Engineer: The target is a cyanobacterial aldolase: MIASLQQQPLLVVVRPDERDLAGQAGSGSLLDQLRLLQDSGLVHVEVAWRDHPLWSPFIRRLREACPQLLVGAASVVQREALAELADLDLRYAMSPCWDPILLDQARRQGILLVPGVFSPTEVMQAIRCGCRLVKLFPAATLGCRYWSRLLVPLGERPAVIAAGGLAVSDLEQWLSAGHDAVALGRRVIGPDGVDEHLLRWLQASPMERRCHPTG

The starting design is a 63-residue minibinder: DLDFEDYFDEDVDPDDPEDLIFFLMRLEASYFSGDLGLSEEEYQEVYQQARKKLAEVYEEKYG

This is the structural model for those sequences.
């Protein structure tokens, strides 16, 4: 996970609605949009988990249509999600919440669960629990300088995904501020299609995307 | 059976992400200082309710 984020420091979060889960197809469908993103070079997709009988079938269709995407689950906040993820052999899962009980359950099932953190205590607890990757959530409200200013008295800080309320125009600033990756959601993919700025960013050279950290 | 809104200070708006963030920080500080009087399991229940609400509100307003 960390190695693939070093190659592309971006994740796209999607939240399939009833029509998406029911197998809506054709131009403008969520699967069609995700195929466009894959063909433009996107690597990481998180699919928001729902307690829904068609969620697993949707994941299987997504993996079939977009075999180059590294698919994970988003919004994992309960143990019922973990059983479904294990059955699907999903590579990673994301939570907006710090829940050490859920984290332990995920580890026992061999699932990489990336916890959401924001407070100094949550960050310290994540470090003590051996987390090497965390989500800073909700990033937009906390601001791009929050992570670097966070006083953590101990140890090496985990790699961090900035998540919540960010747009493509935030990528340069947030990566330059020391975040290892950025998660984008509804602002870049939705009923109106895929954000053109995201497509341009994906097609730009890695040097163009990463030349800003030191000026 | 615990309800996280019972632990609000005055005038916390449960639909405002900043209010929820400050509430969570105060709740955490009160628990670890020993002022809440909750078991770890009770605290985690209240905390997780508020964390999930923050995620839901944030998605509705910004996501």
């Amino acid at each position: 996970m960390i190695a693939s984020l070093q190659q592309q420091p971006l994740l796209v979060v999607v939240r399939p609605d009833e029509r998406d889960l029911a197998g809506q197809a054709g131009s403008g469908s969520l699967l069609d949009q995700l195929r466009l993103l894959q063909d433009s070079g996107l690597v990481h997709v998180e699919v928001a988990w729902r307690d829904h009988p068609l969620w697993s079938p949707f994941i299987r269709r997504l993996r079939e249509a977009c075999p180059q995407l590294l698919v994970g689950a988003a919004s994992v906040v309960q143990r019922e999600a973990l059983a479904e993820l294990a059955d699907l052999d999903l590579r990673y899962a994301m939570s907006p919440c710090w829940d050490p009980i859920l984290l332990d359950q995920a580890r026992r099932q061999g699932i990489l669960l990336v916890p959401g953190v924001f407070s100094p205590t949550e960050v310290m607890q994540a470090i003590r629990c051996g987390c090497r990757l965390v989500k800073l959530f909700p990033a937009a409200t906390l601001g791009c300088r929050y992570w670097s200013r966070l006083l953590v008295p101990l140890g090496e800080r985990p790699a961090v995904i900035a998540a919540g309320g960010l747009a493509v125009s935030d990528l340069e600033q947030w990566l330059s501020a020391g975040h290892d990756a950025v998660a984008l959601g509804r602002r870049v993919i939705g009923p109106d299609g895929v954000d053109e700025h995201l497509l341009r960013w994906l097609q730009a050279s890695p040097m163009e995307r990463r030349c800003h950290p030191t000026g | 059976d615990l309800d996280f809104e019972d632990y609000f200070d005055e005038d916390v708006d449960p639909d405002d992400p900043e209010d929820l963030i400050f509430f969570l920080m105060r709740l955490e500080a009160s628990y670890f200082s020993g002022d809440l009087g909750l078991s770890e399991e009770e605290y985690q229940e209240v905390y997780q309710q508020a964390r999930k609400k923050l995620a839901e509100v944030y998605e509705e307003k910004y996501g």

How does it sit?

Analyst: Two binder helices meet the target. On the first, Ile21, Leu24 and Met25 gather around target Phe118, while Glu28 and Phe32 rest against target Thr121. The second runs from target Trp98 and Glu122, past Phe137 and Pro138, to Arg15. All structures and outcomes here are computed predictions, with no experimental confirmation.

Engineer: Would Tyr47 to Ala disrupt binding to the target?

Analyst: No, predicted binding looks undisturbed. This second-helix position loses its hydrogen bond to target Glu122, and binder Arg51 loses its bonds to the target backbone, while binder Glu28 gains one to target Thr121. The tyrosine seems dispensable here. Only improvements are carried forward, so the starting design remains the parent sequence.

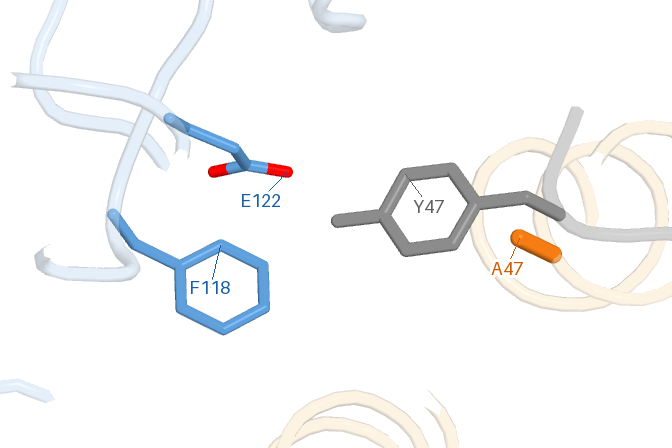
Tyr47 to Ala, with the old side chain gray, the new one orange, and target Phe118 and Glu122 blue. Each close-up shows one of several predicted models, with close polar atoms joined by dashes; the discussion ignores those that don't recur across predictions.

Engineer: Does Tyr58 to Lys reduce the binder's affinity?

Analyst: Yes, predicted affinity falls sharply. Late in the second helix, the tyrosine lies against target Phe137, Pro138, Thr141 and Gly164, hydrogen bonding to the last two. The lysine variant cannot be placed reliably. A flexible, charged chain is probably a poor substitute for a ring that offers both a broad face and a hydroxyl.

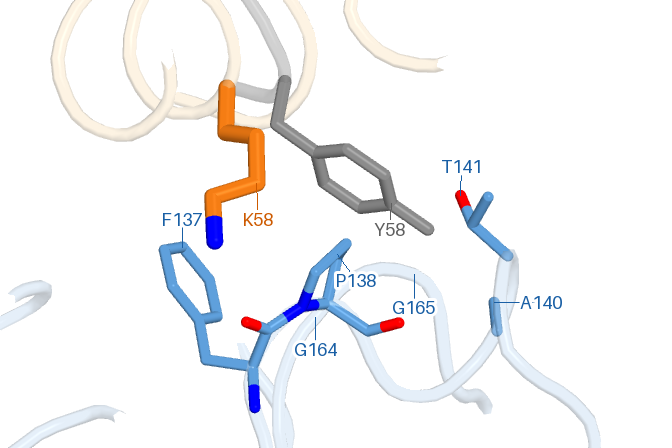
Tyr58 to Lys, beside target Phe137, Pro138, Thr141 and Gly164.

Engineer: Should Arg51 to Tyr be considered a downgrade from the parent sequence?

Analyst: Yes, a predicted downgrade. From the middle of the second helix, arginine forms a salt bridge with target Glu122, bonds to the backbone of target Pro96 and Gly116, and touches target Cys97 and Phe118. The variant's placement is uncertain, but tyrosine presumably cannot replace that charge and spread of hydrogen bond donors.

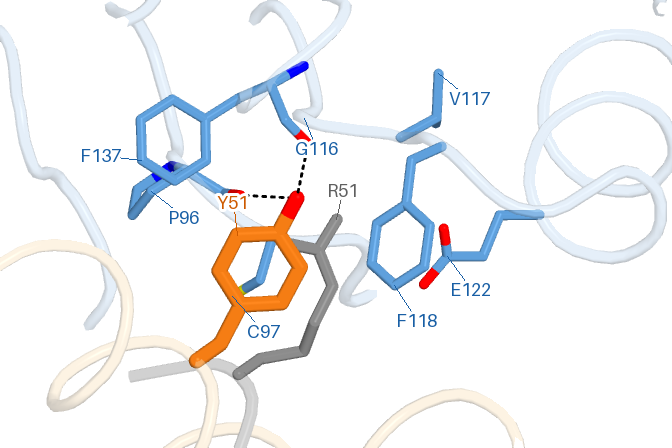
Arg51 to Tyr, among target Pro96, Gly116, Phe118 and Glu122.

Engineer: Would Ala55 to Gly leave the design binding any differently?

Analyst: Yes, it is expected to bind more weakly. The alanine's methyl group nestles against target Pro96 and Phe137, and no dependable arrangement emerges without it. Glycine may cost both that nonpolar contact and some stability in the second helix.

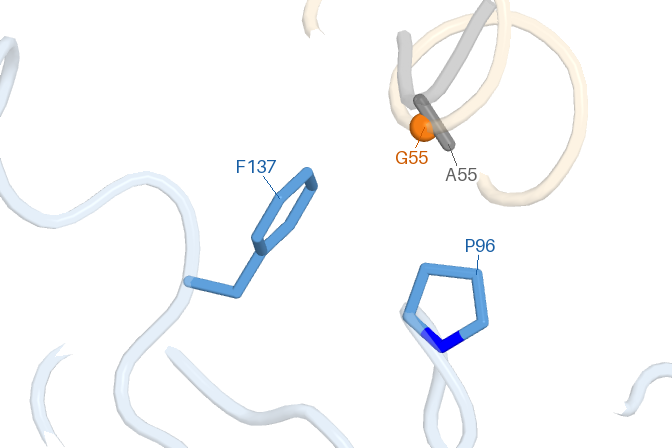
Ala55 to Gly, next to target Pro96 and Phe137.

Engineer: Up, down or flat: how does Ala55 to Met affect binding?

Analyst: Flat, as modelled. Methionine meets the same target residues, Pro96 and Phe137, while binder Lys52 loses touch with target Val77. Taken with glycine, this suggests the site wants a nonpolar side chain but does not reward extra length.

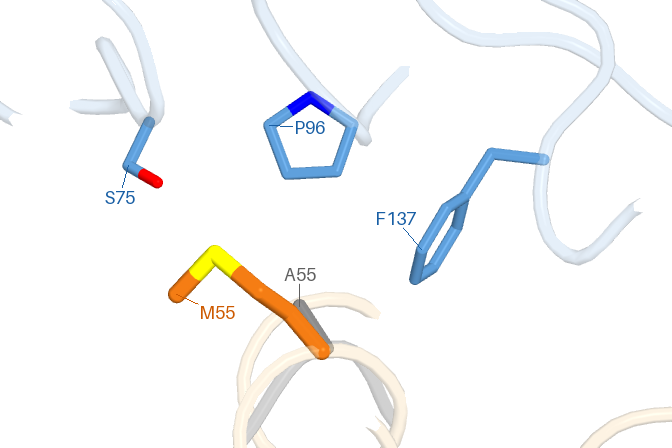
Ala55 to Met, near target Ser75, Pro96 and Phe137.

Engineer: Good or bad for binding: Glu28 to Ser together with Lys52 to Ile?

Analyst: Neither, by prediction. Serine gives up glutamate's hydrogen bond to target Ser119 and only grazes target Thr121. Isoleucine trades lysine's contact with target Val77 for a faint one with target Cys97, and binder Gln48 comes away from target Asp99. The level result could hide opposing effects.

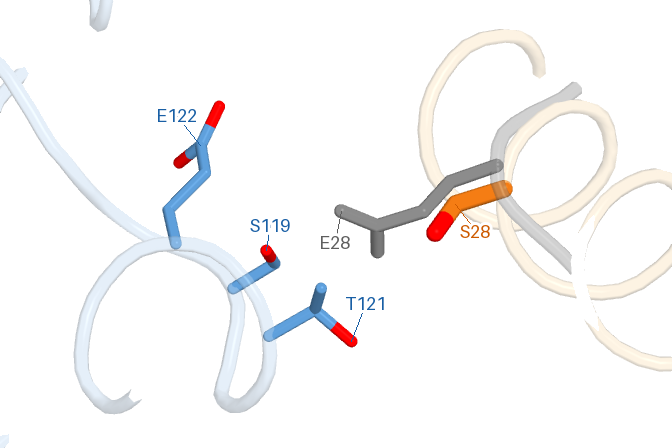
Glu28 to Ser, facing target Ser119, Thr121 and Glu122.

Engineer: Would Tyr58 to Lys with Glu59 to Arg disrupt binding?

Analyst: Yes, predicted binding is severely disrupted, and the variant has no trustworthy placement. It lacks both the ring against target Phe137 and Pro138 and the glutamate that paired with target Arg15. Lysine at 58 was already very costly alone, so the arginine's share is unknown.

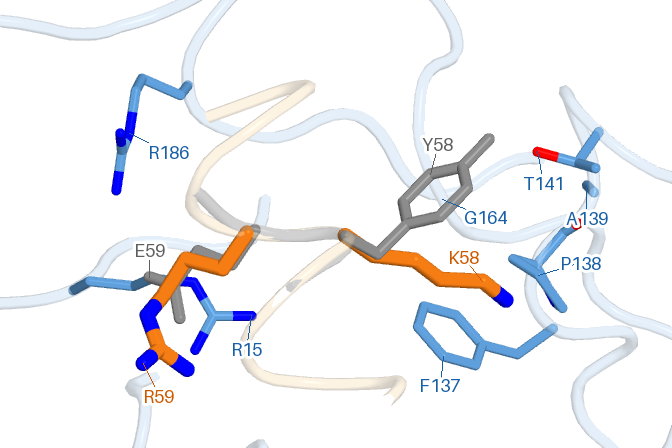
Tyr58 to Lys and Glu59 to Arg, laid onto the earlier design's pose near target Arg15, Phe137, Pro138 and Arg186.

Engineer: Does Lys52 to Val reduce affinity?

Analyst: No, computed affinity increases. Both side chains reach from the second helix to target Val77, so the contacts alone do not explain it. A compact hydrocarbon may simply suit that nonpolar neighbor better than a charged chain does. The Val52 variant becomes the parent sequence.

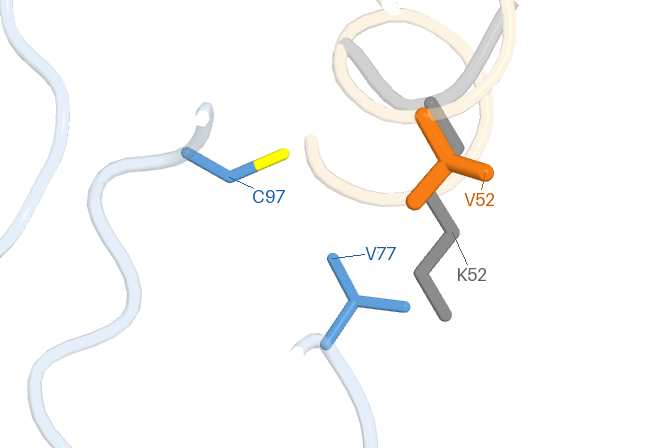
Lys52 to Val, beside target Val77 and Cys97.

Engineer: Is Glu28 to Ser, on its own, a downgrade from this parent sequence?

Analyst: Yes, it is predicted to be. Again the hydrogen bond to target Ser119 goes and the contact with target Thr121 fades. Binder Gly63 also loses its backbone bond to target Arg186. Serine is probably too short, and Ile52 may have offset that in the earlier paired step.

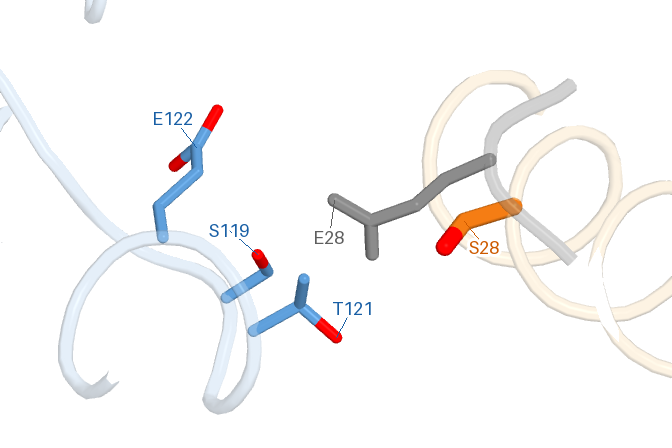
Glu28 to Ser, with target Ser119, Thr121 and Glu122.

Engineer: Would Glu10 to Asp plus Tyr58 to Arg make any difference to binding?

Analyst: Yes, modelled binding is far weaker, with no reliable picture of the complex. Binder Glu10 sits in a loop without lasting target contact, whereas Tyr58 fits against target Phe137, Pro138 and Thr141. That makes the lost ring the likelier cause, though this step cannot separate the two.

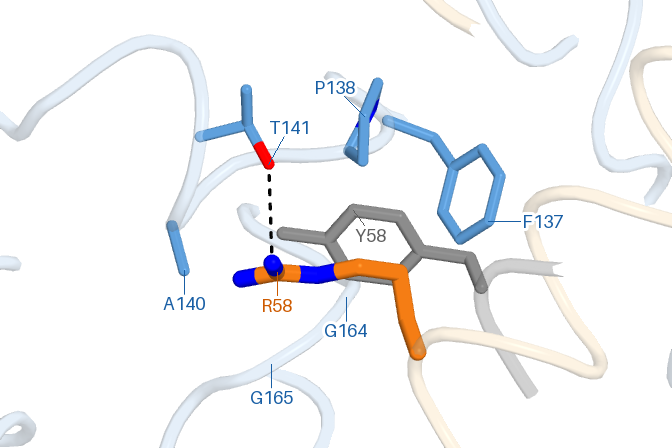
Tyr58 to Arg, near target Phe137, Pro138, Thr141 and Gly164.

Engineer: Up, down or flat for Glu28 to Gly?

Analyst: Down, in the prediction. Glycine keeps neither the bond to target Ser119 nor the contact with target Thr121, and it may loosen the first helix. As with serine, the likely lesson is that this position needs reach.

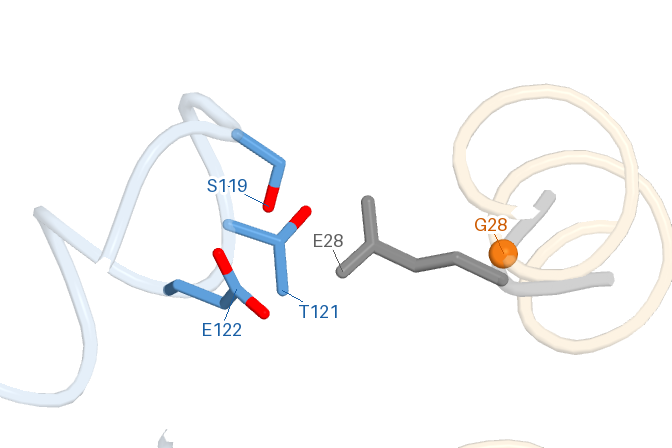
Glu28 to Gly, opposite target Ser119, Thr121 and Glu122.

Engineer: Good or bad for binding: Glu59 to Trp?

Analyst: Good, by a large predicted margin. The salt bridge to target Arg15 is gone, but tryptophan spreads over target Val13, Arg15, Gly185 and Arg186, and its backbone still bonds to Arg186. The broad ring plausibly buries enough surface to outweigh the ion pair.

Contacts shift elsewhere too. Binder Gln44 and Tyr47 gain bonds to the backbone of target Trp98, and Tyr47 meets target Cys97. Binder Arg51, Ala55 and Gly63 lose their links to target Gly116, Pro96 and Arg186, respectively. Trp59 joins Val52 in the parent sequence.

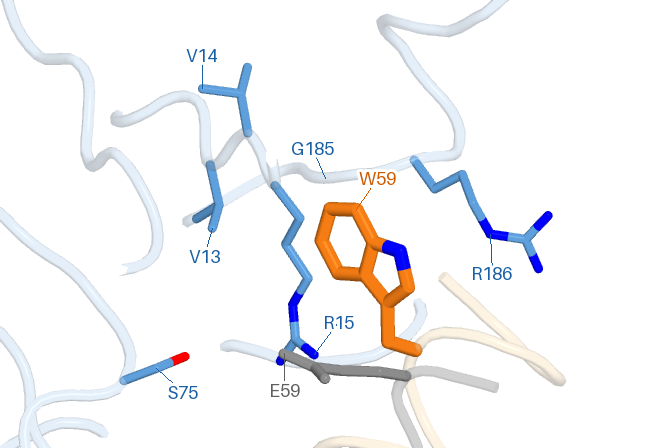
Glu59 to Trp, among target Val13, Arg15, Gly185 and Arg186.

Engineer: Would Gln48 to Arg with Trp59 to Arg disrupt binding?

Analyst: Yes, a heavy loss is predicted. In the second helix, Gln48 touches target Cys97 and bonds to target Asp99 and the Val77 backbone, whereas arginine only skims Asp99. At 59, the ring's wide coverage gives way to a positive charge beside target Arg15, which probably repels it. The bonds to target Trp98 also vanish. Either replacement could contribute.

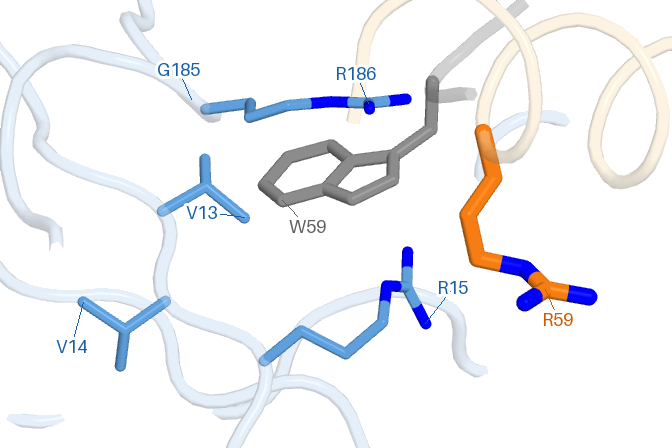
Trp59 to Arg, beside target Val13, Arg15, Gly185 and Arg186.

Engineer: Does Glu60 to Lys reduce affinity?

Analyst: Yes, expected affinity drops steeply. Near the end of the second helix, Glu60 bonds through its backbone to target Arg186, which lysine hardly contacts. Binder Gln44 and Tyr47 also lose their bonds to target Trp98. Turning a negative charge positive near an arginine may be the trouble.

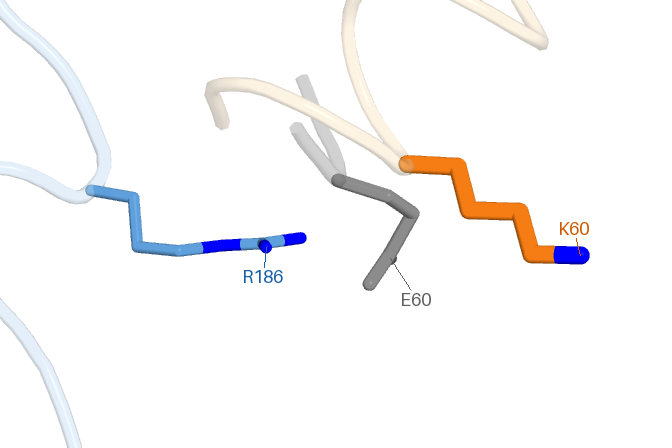
Glu60 to Lys, next to target Arg186.

Engineer: Should Tyr58 to Arg alone count as a downgrade?

Analyst: Yes, a large one, as computed. Tyrosine's fit against target Phe137 and Pro138 and its bonds to target Thr141 give way to an uncertain placement, even with binder Trp59 present. Like lysine, arginine apparently cannot stand in for a neutral aromatic ring on this patch.

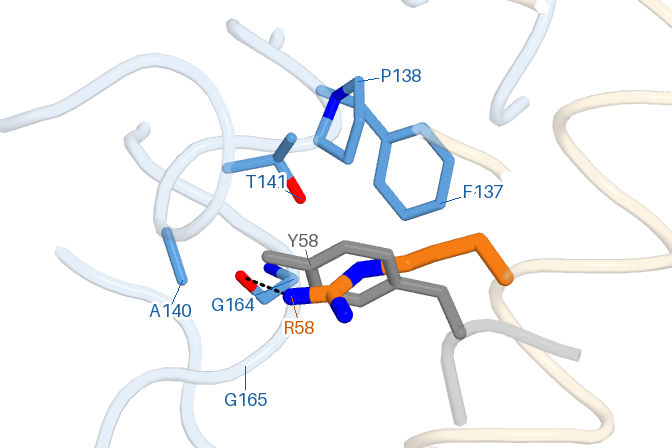
Tyr58 to Arg, with target Phe137, Pro138, Thr141 and Gly164.

Engineer: Would Glu60 to Arg bind any differently from the parent sequence?

Analyst: Yes, far more weakly, by prediction. The backbone bond to target Arg186 survives this time, so losing it cannot explain both results at 60. Other contacts are exchanged: binder Tyr47 leaves target Cys97 and Trp98, for example, while binder Arg51 regains target Gly116. An unfavorable charge near target Arg186 would fit both lysine and arginine.

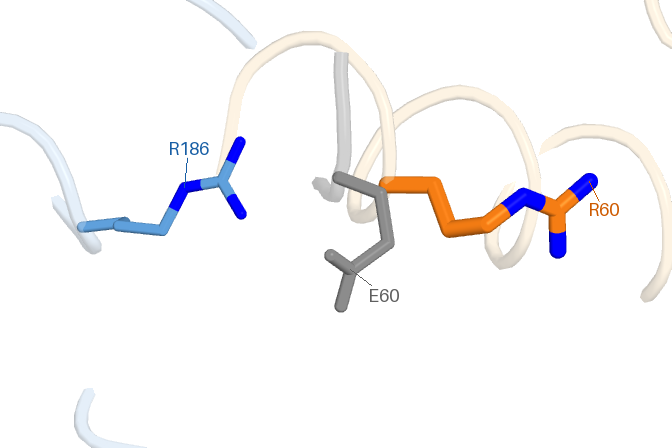
Glu60 to Arg, alongside target Arg186.

Engineer: Is binding up, down or flat with Tyr47 to Lys?

Analyst: Flat is the prediction. Tyrosine contacts target Cys97 and bonds to target Trp98 and Glu122, while lysine forms a salt bridge with Glu122. Binder Gln44 loses its bond to target Trp98, and binder Trp59 picks up target Val14. The trades seem to balance, and the parent sequence keeps tyrosine.

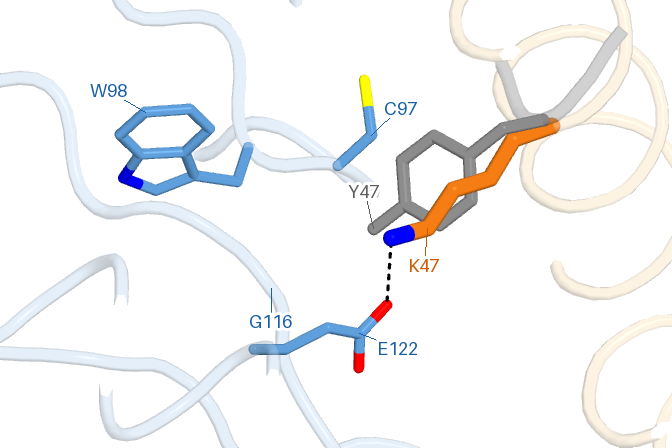
Tyr47 to Lys, near target Cys97, Trp98 and Glu122.

Engineer: Good or bad for binding: Leu24 to Phe with Gln48 to Asn?

Analyst: Good, as modelled. On the first helix, phenylalanine keeps leucine's contact with target Phe118 and extends to target Glu122. The shorter asparagine lets go of target Val77 but still touches target Cys97 and bonds to target Asp99, which binder Gln44 now meets too. Pairing two aromatic rings may help, but neither replacement is tried alone. Both are carried forward.

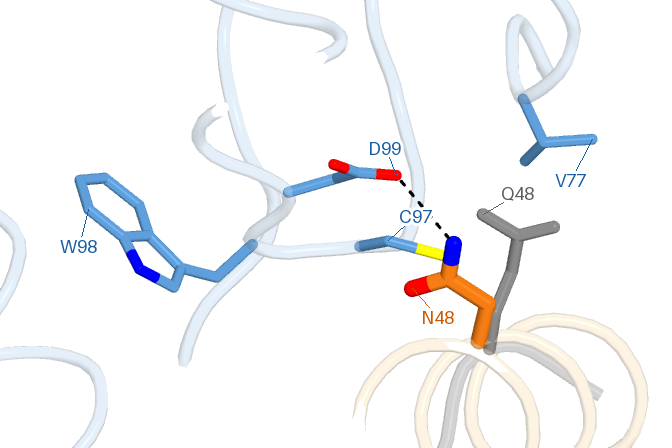
Gln48 to Asn, among target Val77, Cys97, Trp98 and Asp99.

Engineer: Which design ranks highest overall?

Analyst: The one with Phe24, Asn48, Val52 and Trp59, predicted to bind far better than the start, with a confidently modelled interface: DLDFEDYFDEDVDPDDPEDLIFFFMRLEASYFSGDLGLSEEEYQEVYNQARVKLAEVYWEKYG

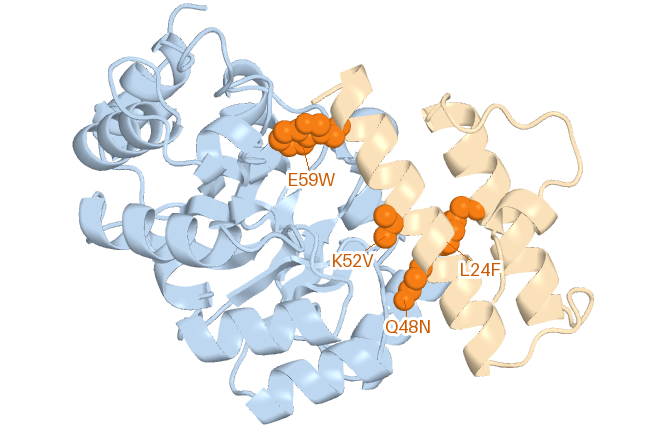
The whole final complex, with the target pale blue, the binder pale orange and the side chains that differ from the start as orange spheres.

Engineer: What does this target want from a binder?

Analyst: The predictions favor two aromatic residues on the second helix: Tyr58 against target Phe137, Pro138 and Thr141, and Trp59 across target Val13, Arg15 and Arg186. They also favor Arg51 paired with target Glu122, Glu28 reaching target Ser119, Val52 against target Val77, and a nonpolar side chain at 55. Binder Phe24, on target Phe118, and Asn48, at target Asp99, are supported only as a pair. Binder position 47 is tolerant, accepting alanine or lysine.

The predictions argue against shortening binder Glu28, putting tyrosine at 51 or glycine at 55, and above all placing lysine or arginine at 58 or 60. At 60, near target Arg186, they favor keeping the negatively charged glutamate.